A binder for this site on a bacterial WYL domain-containing protein had to accommodate an awkward mixture of chemistry: acidic and basic side chains close together, exposed backbone groups seeking hydrogen bonds, and hydrophobic strand residues among polar loops. All structures and binding effects described here were computed, not measured, and may be mistaken.

Target sequence: MGWHTEINTMFRLGKSDPTNDQLSVGKIFSTTKSNIRIYPVDIAIFLLAENWTVLGYCTIRRSEMKGSAMTLDVEVLSLFSKDESKMFTTRMKEALTITKEFPPQI

Starting antibody Fv: VH: EVQLQQSGAELVRAGSSVKMSCKASGYTFTSSVMNWVKQRPGQGLEWIGYINLNNGDTKYNEKFKGKTTLTVDKSSSTAYMQLRSLTSEDSAVYFCARLGRTKLRDRVEYWGQGTTLTVSS VL: DISMTQGTSSLSARLGDRVTISCRASQDVRKTVNWYQQKPDGTVSLLIYYASSLASGVPSRFSGSGSGTDYSLTISTLEQEDIATYFCQQNWGFPETFGGGTKLEIK

Co-folded model of the target and the binder:
Amino acid sequence: MGWHTEINTMFRLGKSDPTNDQLSVGKIFSTTKSNIRIYPVDIAIFLLAENWTVLGYCTIRRSEMKGSAMTLDVEVLSLFSKDESKMFTTRMKEALTITKEFPPQI
Amino acid sequence: EVQLQQSGAELVRAGSSVKMSCKASGYTFTSSVMNWVKQRPGQGLEWIGYINLNNGDTKYNEKFKGKTTLTVDKSSSTAYMQLRSLTSEDSAVYFCARLGRTKLRDRVEYWGQGTTLTVSS
Amino acid sequence: DISMTQGTSSLSARLGDRVTISCRASQDVRKTVNWYQQKPDGTVSLLIYYASSLASGVPSRFSGSGSGTDYSLTISTLEQEDIATYFCQQNWGFPETFGGGTKLEIK
């Protein structure tokens, strides 16, 4: 018997979210997630590209549940260099493979 | 309090280069990046790019990549912008700006006073 | 580049008036819009971020609204210190871009 509520320590960009080239430190954008999750508000969490590349850190400024969906306001706090992104992505994927969060088709 | 002190006005000849500075002081809870913005007389503002004050990483508006070089001296907390191959279209006021906050839920931007560049033909 | 159009380049109003400044984006910018004030001495400050959120220390007479392509800044009760030029700015697309500005004068 585990937790019946999952707390996300990372945010992954979806198809309608900013692309990697659109990201800049300080950017705030809104997104909708189809699955209900608990995102810590005002806490730094990892920012992931849609392809699971670790891009940097973000925070959730606002989280709102409406029906079966969530609306989030996300702020980009920092962005990694190319080398930092590669190193973090390797380590993150190793961990997420163990938790079966990656690959997402499990 | 947070302050961005920019270098003084410049009068330079076309074809030359200029390097201006923005010194940061008095910070808590500020973004690691320094933005640069151009304002030509009677026109709006244009974002040039930013530089990460900790490691020197840059992001440029493509329009300015061939014109502009952003650098940082971490020991003095000073960011620099160099403009090369100056033309009359480079005559403008140039601002540095930095995102900050006193608490995570608020937001403020700190702007330098601007550096006026005049390019003579 | 996403263009930001401020339909009025200059605007005159009386003290105490309600003033609305509009801004239109060339495409949906998902409320990722800021408003800036530039005083006559050249001083620039952030007023509104993310379409409607008030920046730290900004008087409550300022408000922002909008979605999609249409955004506005409202000053509920115009004061003498509000003489300035007002710029909208989008940060949804890359690069971020600014409107041409609206100069506000008091009669």
């Amino acid at each position: 018997m585990g937790w019946h509520t999952e707390i996300n320590t990372m945010f992954r960009l979806g198809k309608s979210d900013p692309t990697n080239d659109q990201l800049s430190v300080g950017k705030i954008f809104s997104t909708t997630k189809s699955n209900i999750r608990i995102y810590p508000v005002d806490i730094a969490i990892f920012l992931l590209a849609e392809n699971w590349t670790v891009l940097g850190y973000c925070t959730i400024r606002r989280s709102e549940m409406k029906g079966s969906a969530m609306t989030l306001d996300v702020e980009v706090l920092s962005l990694f260099s190319k080398d930092e992104s590669k190193m973090f992505t390797t380590r993150m994927k190793e961990a997420l493979t163990i938790t079966k969060e990656f690959p997402p088709q499990i | 309090e947070v302050q961005l002190q920019q270098s003084g006005a410049e009068l330079v000849r076309a074809g030359s280069s200029v390097k201006m500075s923005c010194k940061a002081s008095g910070y808590t809870f500020t973004s690691s990046v320094m933005n640069w913005v151009k304002q030509r007389p009677g026109q709006g503002l244009e974002w040039i790019g930013y530089i990460n004050l900790n490691n020197g990483d840059t992001k440029y508006n493509e329009k300015f990549k061939g014109k502009t070089t952003l650098t940082v001296d971490k020991s003095s907390s000073t960011a620099y912008m160099q403009l090369r191959s100056l033309t009359s279209e480079d005559s403008a006021v140039y601002f540095c700006a930095r995102l900050g906050r006193t608490k995570l839920r608020d937001r403020v931007e700190y702007w330098g006073q601007g550096t006026t560049l005049t390019v003579s033909s | 580049d996403i263009s930001m159009t401020q339909g009025t380049s200059s605007l005159s109003a009386r003290l105490g008036d309600r003033v609305t400044i509009s801004c239109r984006a060339s495409q949906d910018v998902r409320k990722t819009v800021n408003w800036y004030q530039q005083k006559p001495d050249g001083t620039v400050s952030l007023l509104i971020y993310y379409a409607s959120s008030l920046a730290s220390g900004v008087p409550s007479r300022f408000s922002g609204s909008g979605s999609g392509t249409d955004y506005s800044l409202t000053i509920s009760t115009l004061e003498q210190e509000d003489i300035a030029t007002y710029f909208c700015q989008q940060n949804w697309g890359f690069p971020e871009t600014f409107g041409g500005g609206t100069k506000l004068e008091i009669k």

Numbering runs sequentially along each chain. Binder residues are marked VH or VL, and unmarked residues belong to the target. In the starting model, arginines in CDR-H3 paired with target D42 and E75, the light chain covered the strand from K27 to S30, and CDR-H2 met D21 and the stretch from L23 to V25. This design was the first lead, and each candidate was built from and compared with the current lead.

The first candidate, VH S31->F in CDR-H1, left predicted affinity about the same. The serine had only grazed target V25, and the phenylalanine found no steady partner, so the added hydrophobic surface apparently went unused. VH Y50 also lost its contacts with V25. The change was not kept.

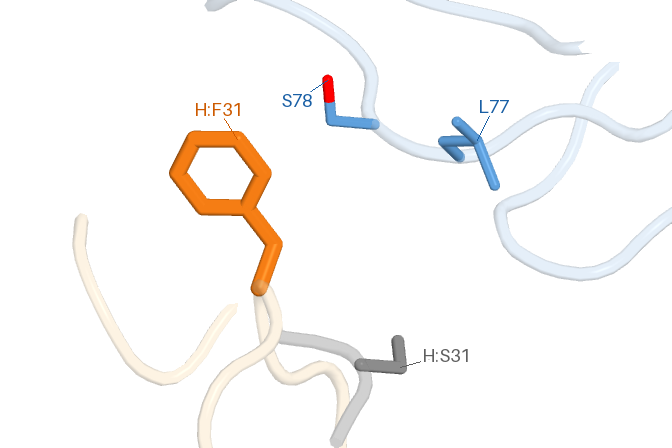
VH S31->F near target L77 and S78, with the old binder superposed on the new pose, the old side chain in gray, the new in orange and target residues in blue. These views use one predicted model apiece and draw its polar contacts as dashes; the text follows the consensus of the predictions, so the two can differ.

VH L104->R, in CDR-H3, also had little effect on predicted affinity. The leucine had rested against target D42. The arginine instead hydrogen-bonded to the D42 backbone, without forming a salt bridge, and its own backbone bonded to R61. VH Y50 again left V25. Polar contacts seemed to replace packing at no net gain, and the starting design remained the lead.

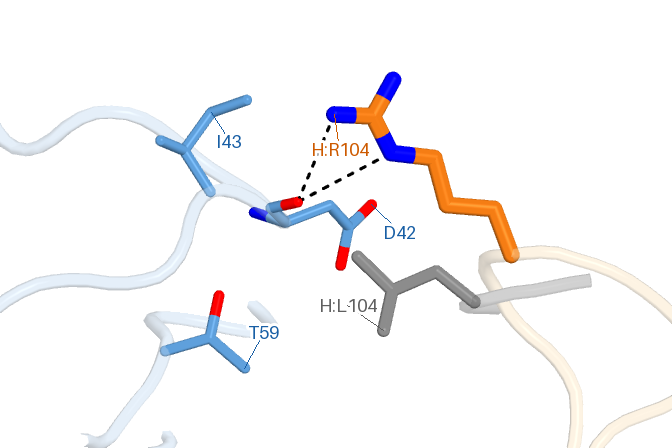
VH L104->R with target D42, I43 and T59.

With VL T32->D/W92->F, predicted affinity was much lower. In CDR-L1, the aspartate formed a salt bridge with target K27 but gave up the threonine's hydrogen bond to the I28 backbone. In CDR-L3, the tryptophan had packed against P18 and F29 and made backbone hydrogen bonds to Q22 and K27, whereas the smaller phenylalanine only brushed K27. VH Y50 also lost S24 and V25. The new charge pair evidently did not offset these losses, although the cost could not be divided between the changes.

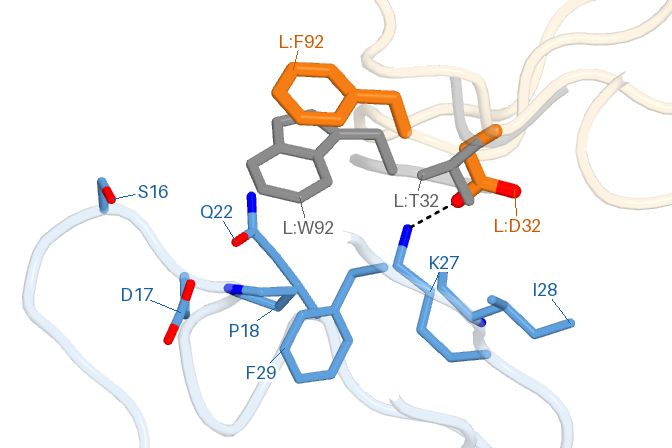
VL T32->D/W92->F with target S16, D17, P18, Q22, K27, I28 and F29.

The candidate VH N55->V/VL G93->S had higher predicted affinity and became the current lead. Neither residue at VH 55, in CDR-H2, touched the target steadily, and the serine in CDR-L3 lay only loosely against Q22 and K27, as the glycine had. The gains were next door: VL W92 packed against K27 and VL F94 against L23 and S24, while VH Y50 lost S24 and V25. Serine is less flexible than glycine and may have steadied the loop, but this pair did not isolate either change.

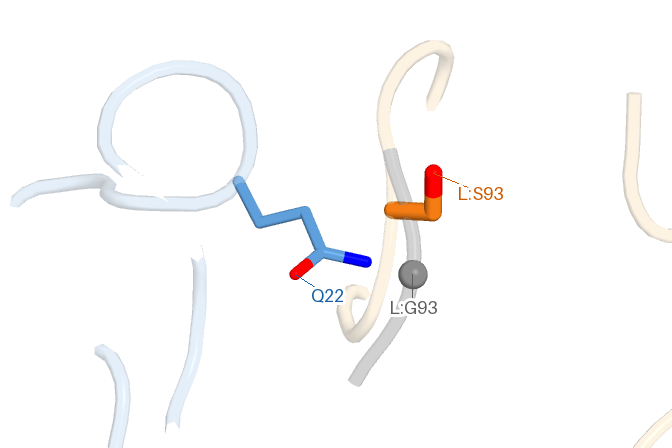
VL G93->S beside target Q22.

VH V33->G, in CDR-H1, raised predicted affinity and was carried forward. It removed the valine's packing against target V25, and the glycine made no steady contact. However, VH Y50 regained its packing on S24 and its hydrogen bond to the V25 backbone, and VH V55 reached S81, while VL W92 and VL F94 shed some packing. Removing a branched side chain plausibly gave CDR-H2 room to settle against the target.

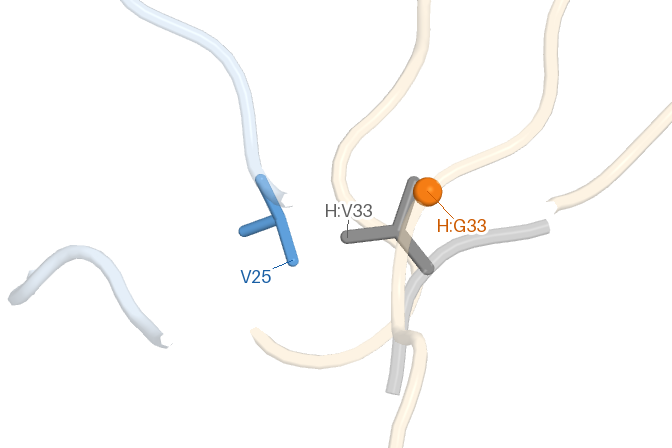
VH V33->G beside target V25.

Predicted affinity was lower for the reversion VL S93->G. In the current lead the serine hydrogen-bonded to target Q22, which glycine scarcely touched. Neighboring VL F94 also lost its packing and backbone hydrogen bond to Q22, although VH K59 gained bonds to the N20 and L23 backbone. This single change showed that serine was favored in this background, probably because it helped hold CDR-L3 against Q22.

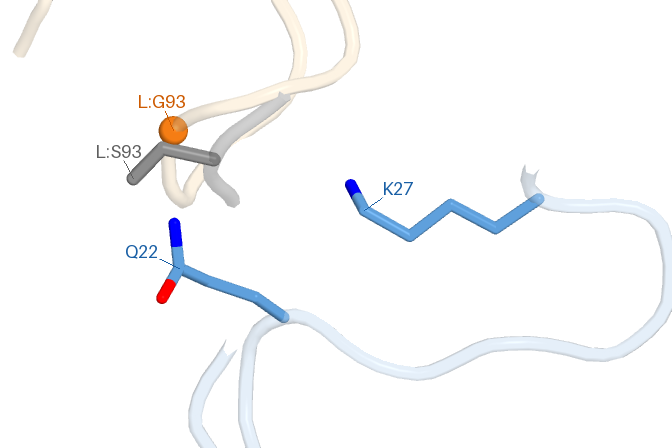
VL S93->G with target Q22 and K27.

For VL N91->R, in CDR-L3, predicted affinity was essentially unchanged, and the lead stood. Both residues bonded to target K27 through their own backbone, an interaction that needs no particular side chain, and the added charge found no partner. The bond from VL S93 to Q22 disappeared without evident cost, suggesting that it was not the serine's whole contribution.

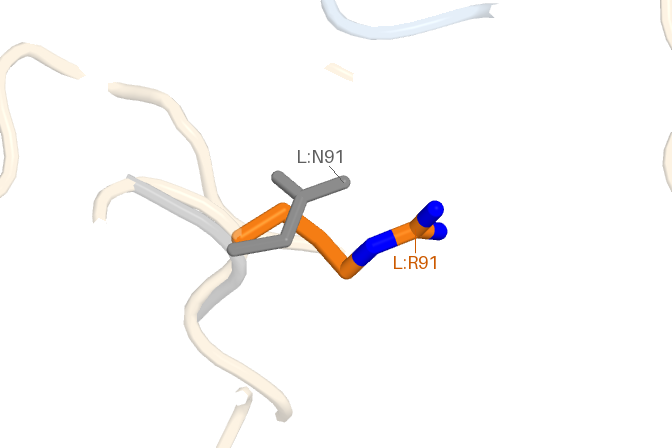
VL N91->R, with no target residue near enough to be drawn.

VL S93->Y lowered predicted affinity. The tyrosine made only marginal contact with target Q22 in place of the serine's hydrogen bond. VL W92 and VL F94 picked up contacts with D17, D21 and Q22, but in CDR-H3, VH L104 lost T59 and VH R105 lost its bond to the R61 backbone. Since neither glycine nor tyrosine matched serine, the position appeared to suit a small polar side chain.

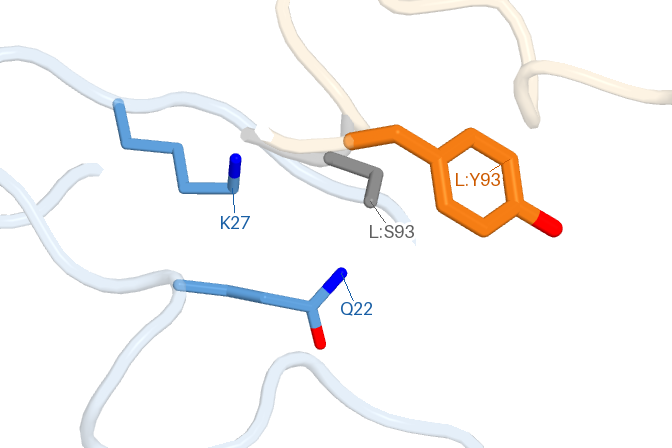
VL S93->Y with target Q22 and K27.

The pair VH R107->Y/VL K31->Y gave about the same predicted affinity as the current lead and was not adopted. In CDR-H3, tyrosine preserved the arginine's hydrogen bond to the target G26 backbone and its packing on I28. It lost the salt bridge to E75 but also removed a positive charge near R61. In CDR-L1, replacing the lysine removed another near R62, leaving slight contact with S30. Reduced repulsion may have balanced the lost attraction.

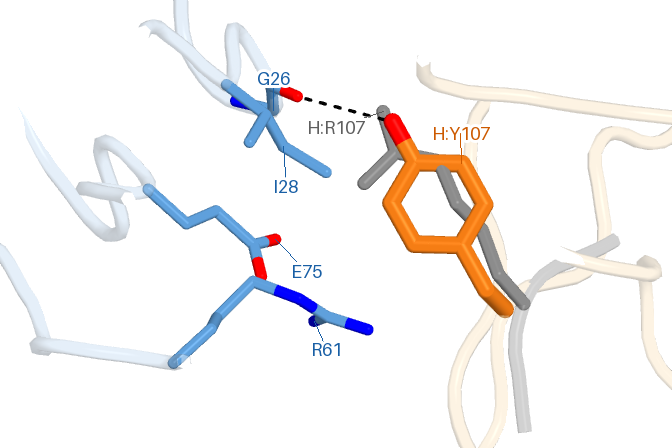
VH R107->Y with target G26, I28, R61 and E75.

Predicted affinity fell with VL F94->E in CDR-L3. The phenylalanine had packed against target Q22 and bonded to it through the backbone, whereas the glutamate barely reached D21 and Q22. The VL S93 bond to Q22 was lost as well. A carboxylate is costly to desolvate and was probably a poor substitute for an aromatic ring so near the acidic D21.

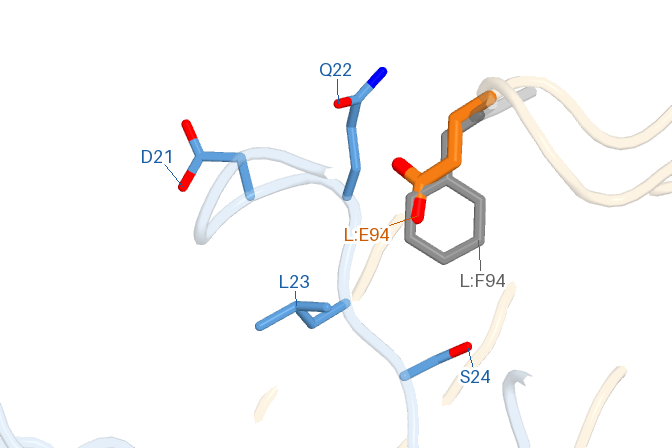
VL F94->E with target D21, Q22, L23 and S24.

VH R101->E/VL W92->F produced a large drop in predicted affinity. The CDR-H3 arginine had formed a salt bridge with target E75 while lying near R61. Glutamate engaged neither, although VH T102 gained a hydrogen bond to R61. The phenylalanine kept the backbone bond to K27 but lost the tryptophan's packing on P18 and F29. Both candidates containing VL W92->F had thus fared poorly, consistent with a need for the larger ring, but each carried another potentially costly change.

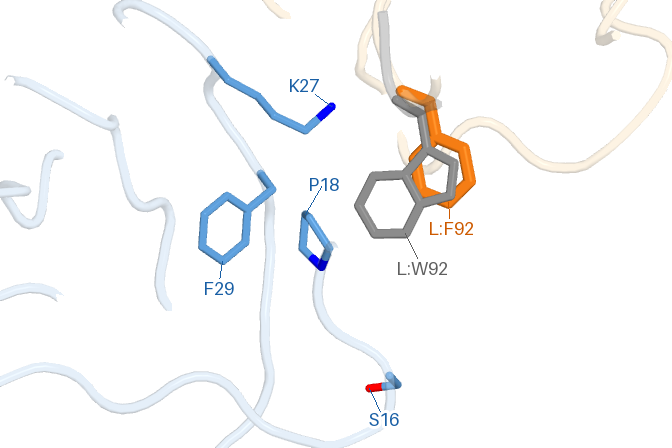
VL W92->F with target S16, P18, K27 and F29.

The combination VH R105->H/VL R30->L had lower predicted affinity. In CDR-H3, histidine hydrogen-bonded to target D42 and packed against D42 and R61, but lacked the arginine's salt bridge to D42 and its bond to the R61 backbone. In CDR-L1, leucine made no steady contact where arginine had paired with D17 and bonded to the S16 and S30 backbone. Either loss could have accounted for the decline.

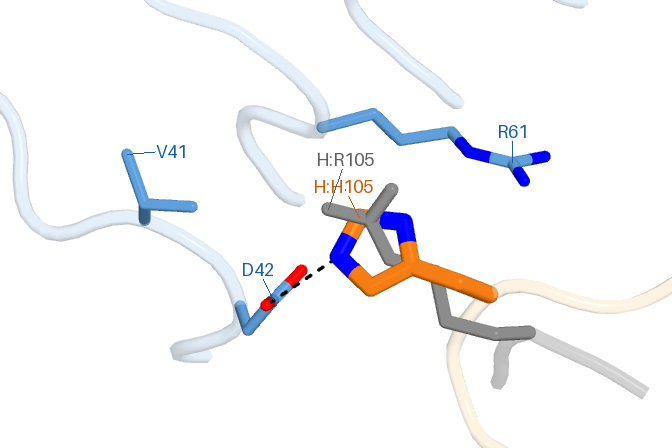
VH R105->H with target V41, D42 and R61.

Predicted affinity was much lower with VH R107->Q/VL K31->D. Glutamine hydrogen-bonded to target E75 but lost the salt bridge, the G26 backbone bond and the packing on I28. The aspartate found no steady partner despite the nearby R62. Because the earlier tyrosine pair had retained G26 and I28 and was tolerated, those contacts may have mattered more than the charge at VH 107. The different residues at VL 31 left this uncertain.

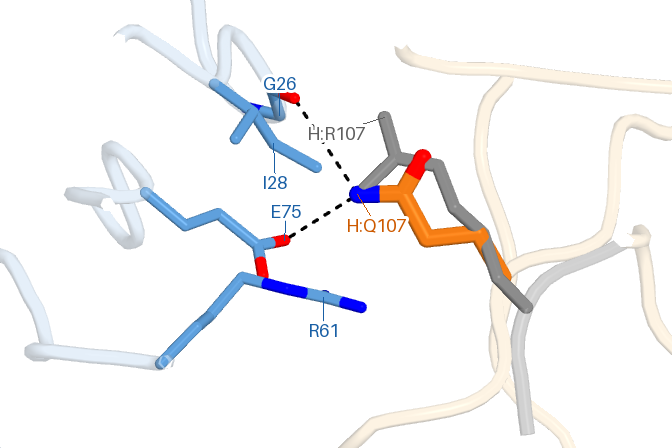
VH R107->Q with target G26, I28, R61 and E75.

On its own, VL R30->D reduced predicted affinity. The aspartate packed against target S30 and still bonded to its backbone, but the S16 bond and the D17 salt bridge were gone. Together with the leucine candidate, this suggested that the position needed a long, positively charged hydrogen-bond donor able to reach the S16–D17 loop.

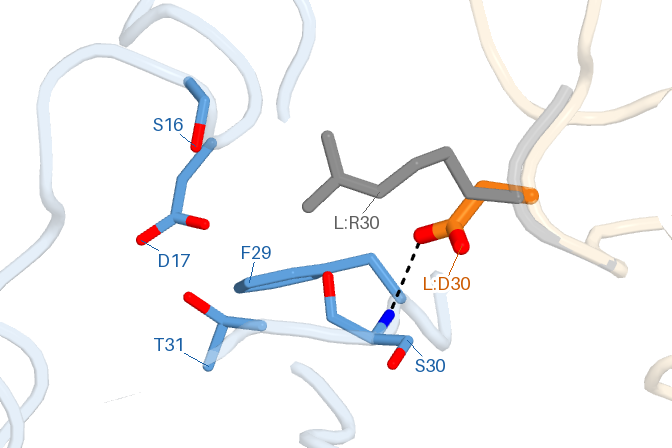
VL R30->D with target S16, D17, F29, S30 and T31.

VL Y50->L, in CDR-L2, gave higher predicted affinity and became the current lead. Leucine retained the packing against target I28, F29 and D73 while giving up the tyrosine's hydrogen bonds to D73 and the S30 backbone. Elsewhere, VH L99 gained contact with G26 and VL W92 with D17, VH L104 left T59, and VH R105 and VH R107 were no longer close to the like-charged R61. The smaller side chain may have allowed a better overall fit, worth more than the lost hydrogen bonds.

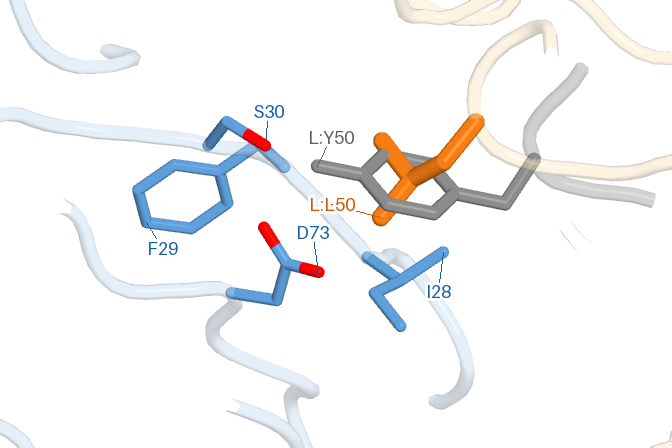
VL Y50->L with target I28, F29, S30 and D73.

This was the best design overall. It carried VH V33->G/N55->V and VL Y50->L/G93->S, its interface was modelled with confidence, and its predicted affinity was much higher than that of the starting Fv.

Final design: VH: EVQLQQSGAELVRAGSSVKMSCKASGYTFTSSGMNWVKQRPGQGLEWIGYINLNVGDTKYNEKFKGKTTLTVDKSSSTAYMQLRSLTSEDSAVYFCARLGRTKLRDRVEYWGQGTTLTVSS VL: DISMTQGTSSLSARLGDRVTISCRASQDVRKTVNWYQQKPDGTVSLLIYLASSLASGVPSRFSGSGSGTDYSLTISTLEQEDIATYFCQQNWSFPETFGGGTKLEIK

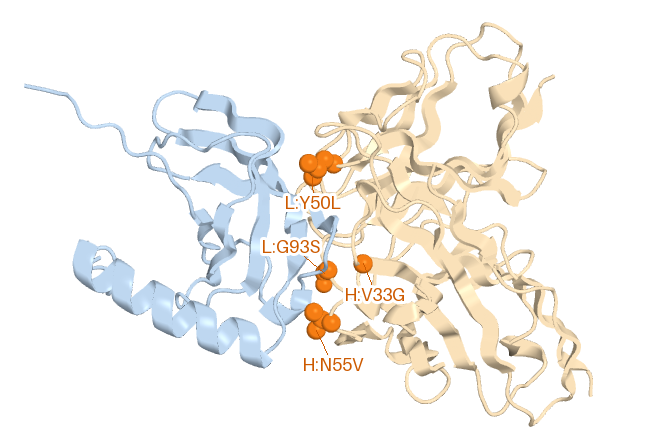
The final complex, with the target in pale blue, the binder in pale orange and the side chains that differ from the start as orange spheres.

Overall, the predictions favored a binder that combined hydrophobic cover and backbone hydrogen bonds along the target's G26–S30 strand with positive charges at its acidic residues. On the light chain, this meant arginine at VL 30 for D17, leucine at VL 50 for I28 and F29, and serine at VL 93 with an aromatic ring at VL 94 for Q22. Tryptophan at VL 92, over P18, was supported only by paired changes. The same caveat applied to arginines at VH 101 and VH 105, facing E75 and D42, and to a large side chain at VH 107 that reached G26 and I28. Glycine at VH 33 was preferred to valine, apparently leaving room for VH Y50 to meet S24 and V25.

The predictions argued against acidic residues at VL 30 and VL 94 and against glycine or a bulky ring at VL 93. Added bulk at VH 31 and added positive charge at VH 104 or VL 91 brought no predicted benefit.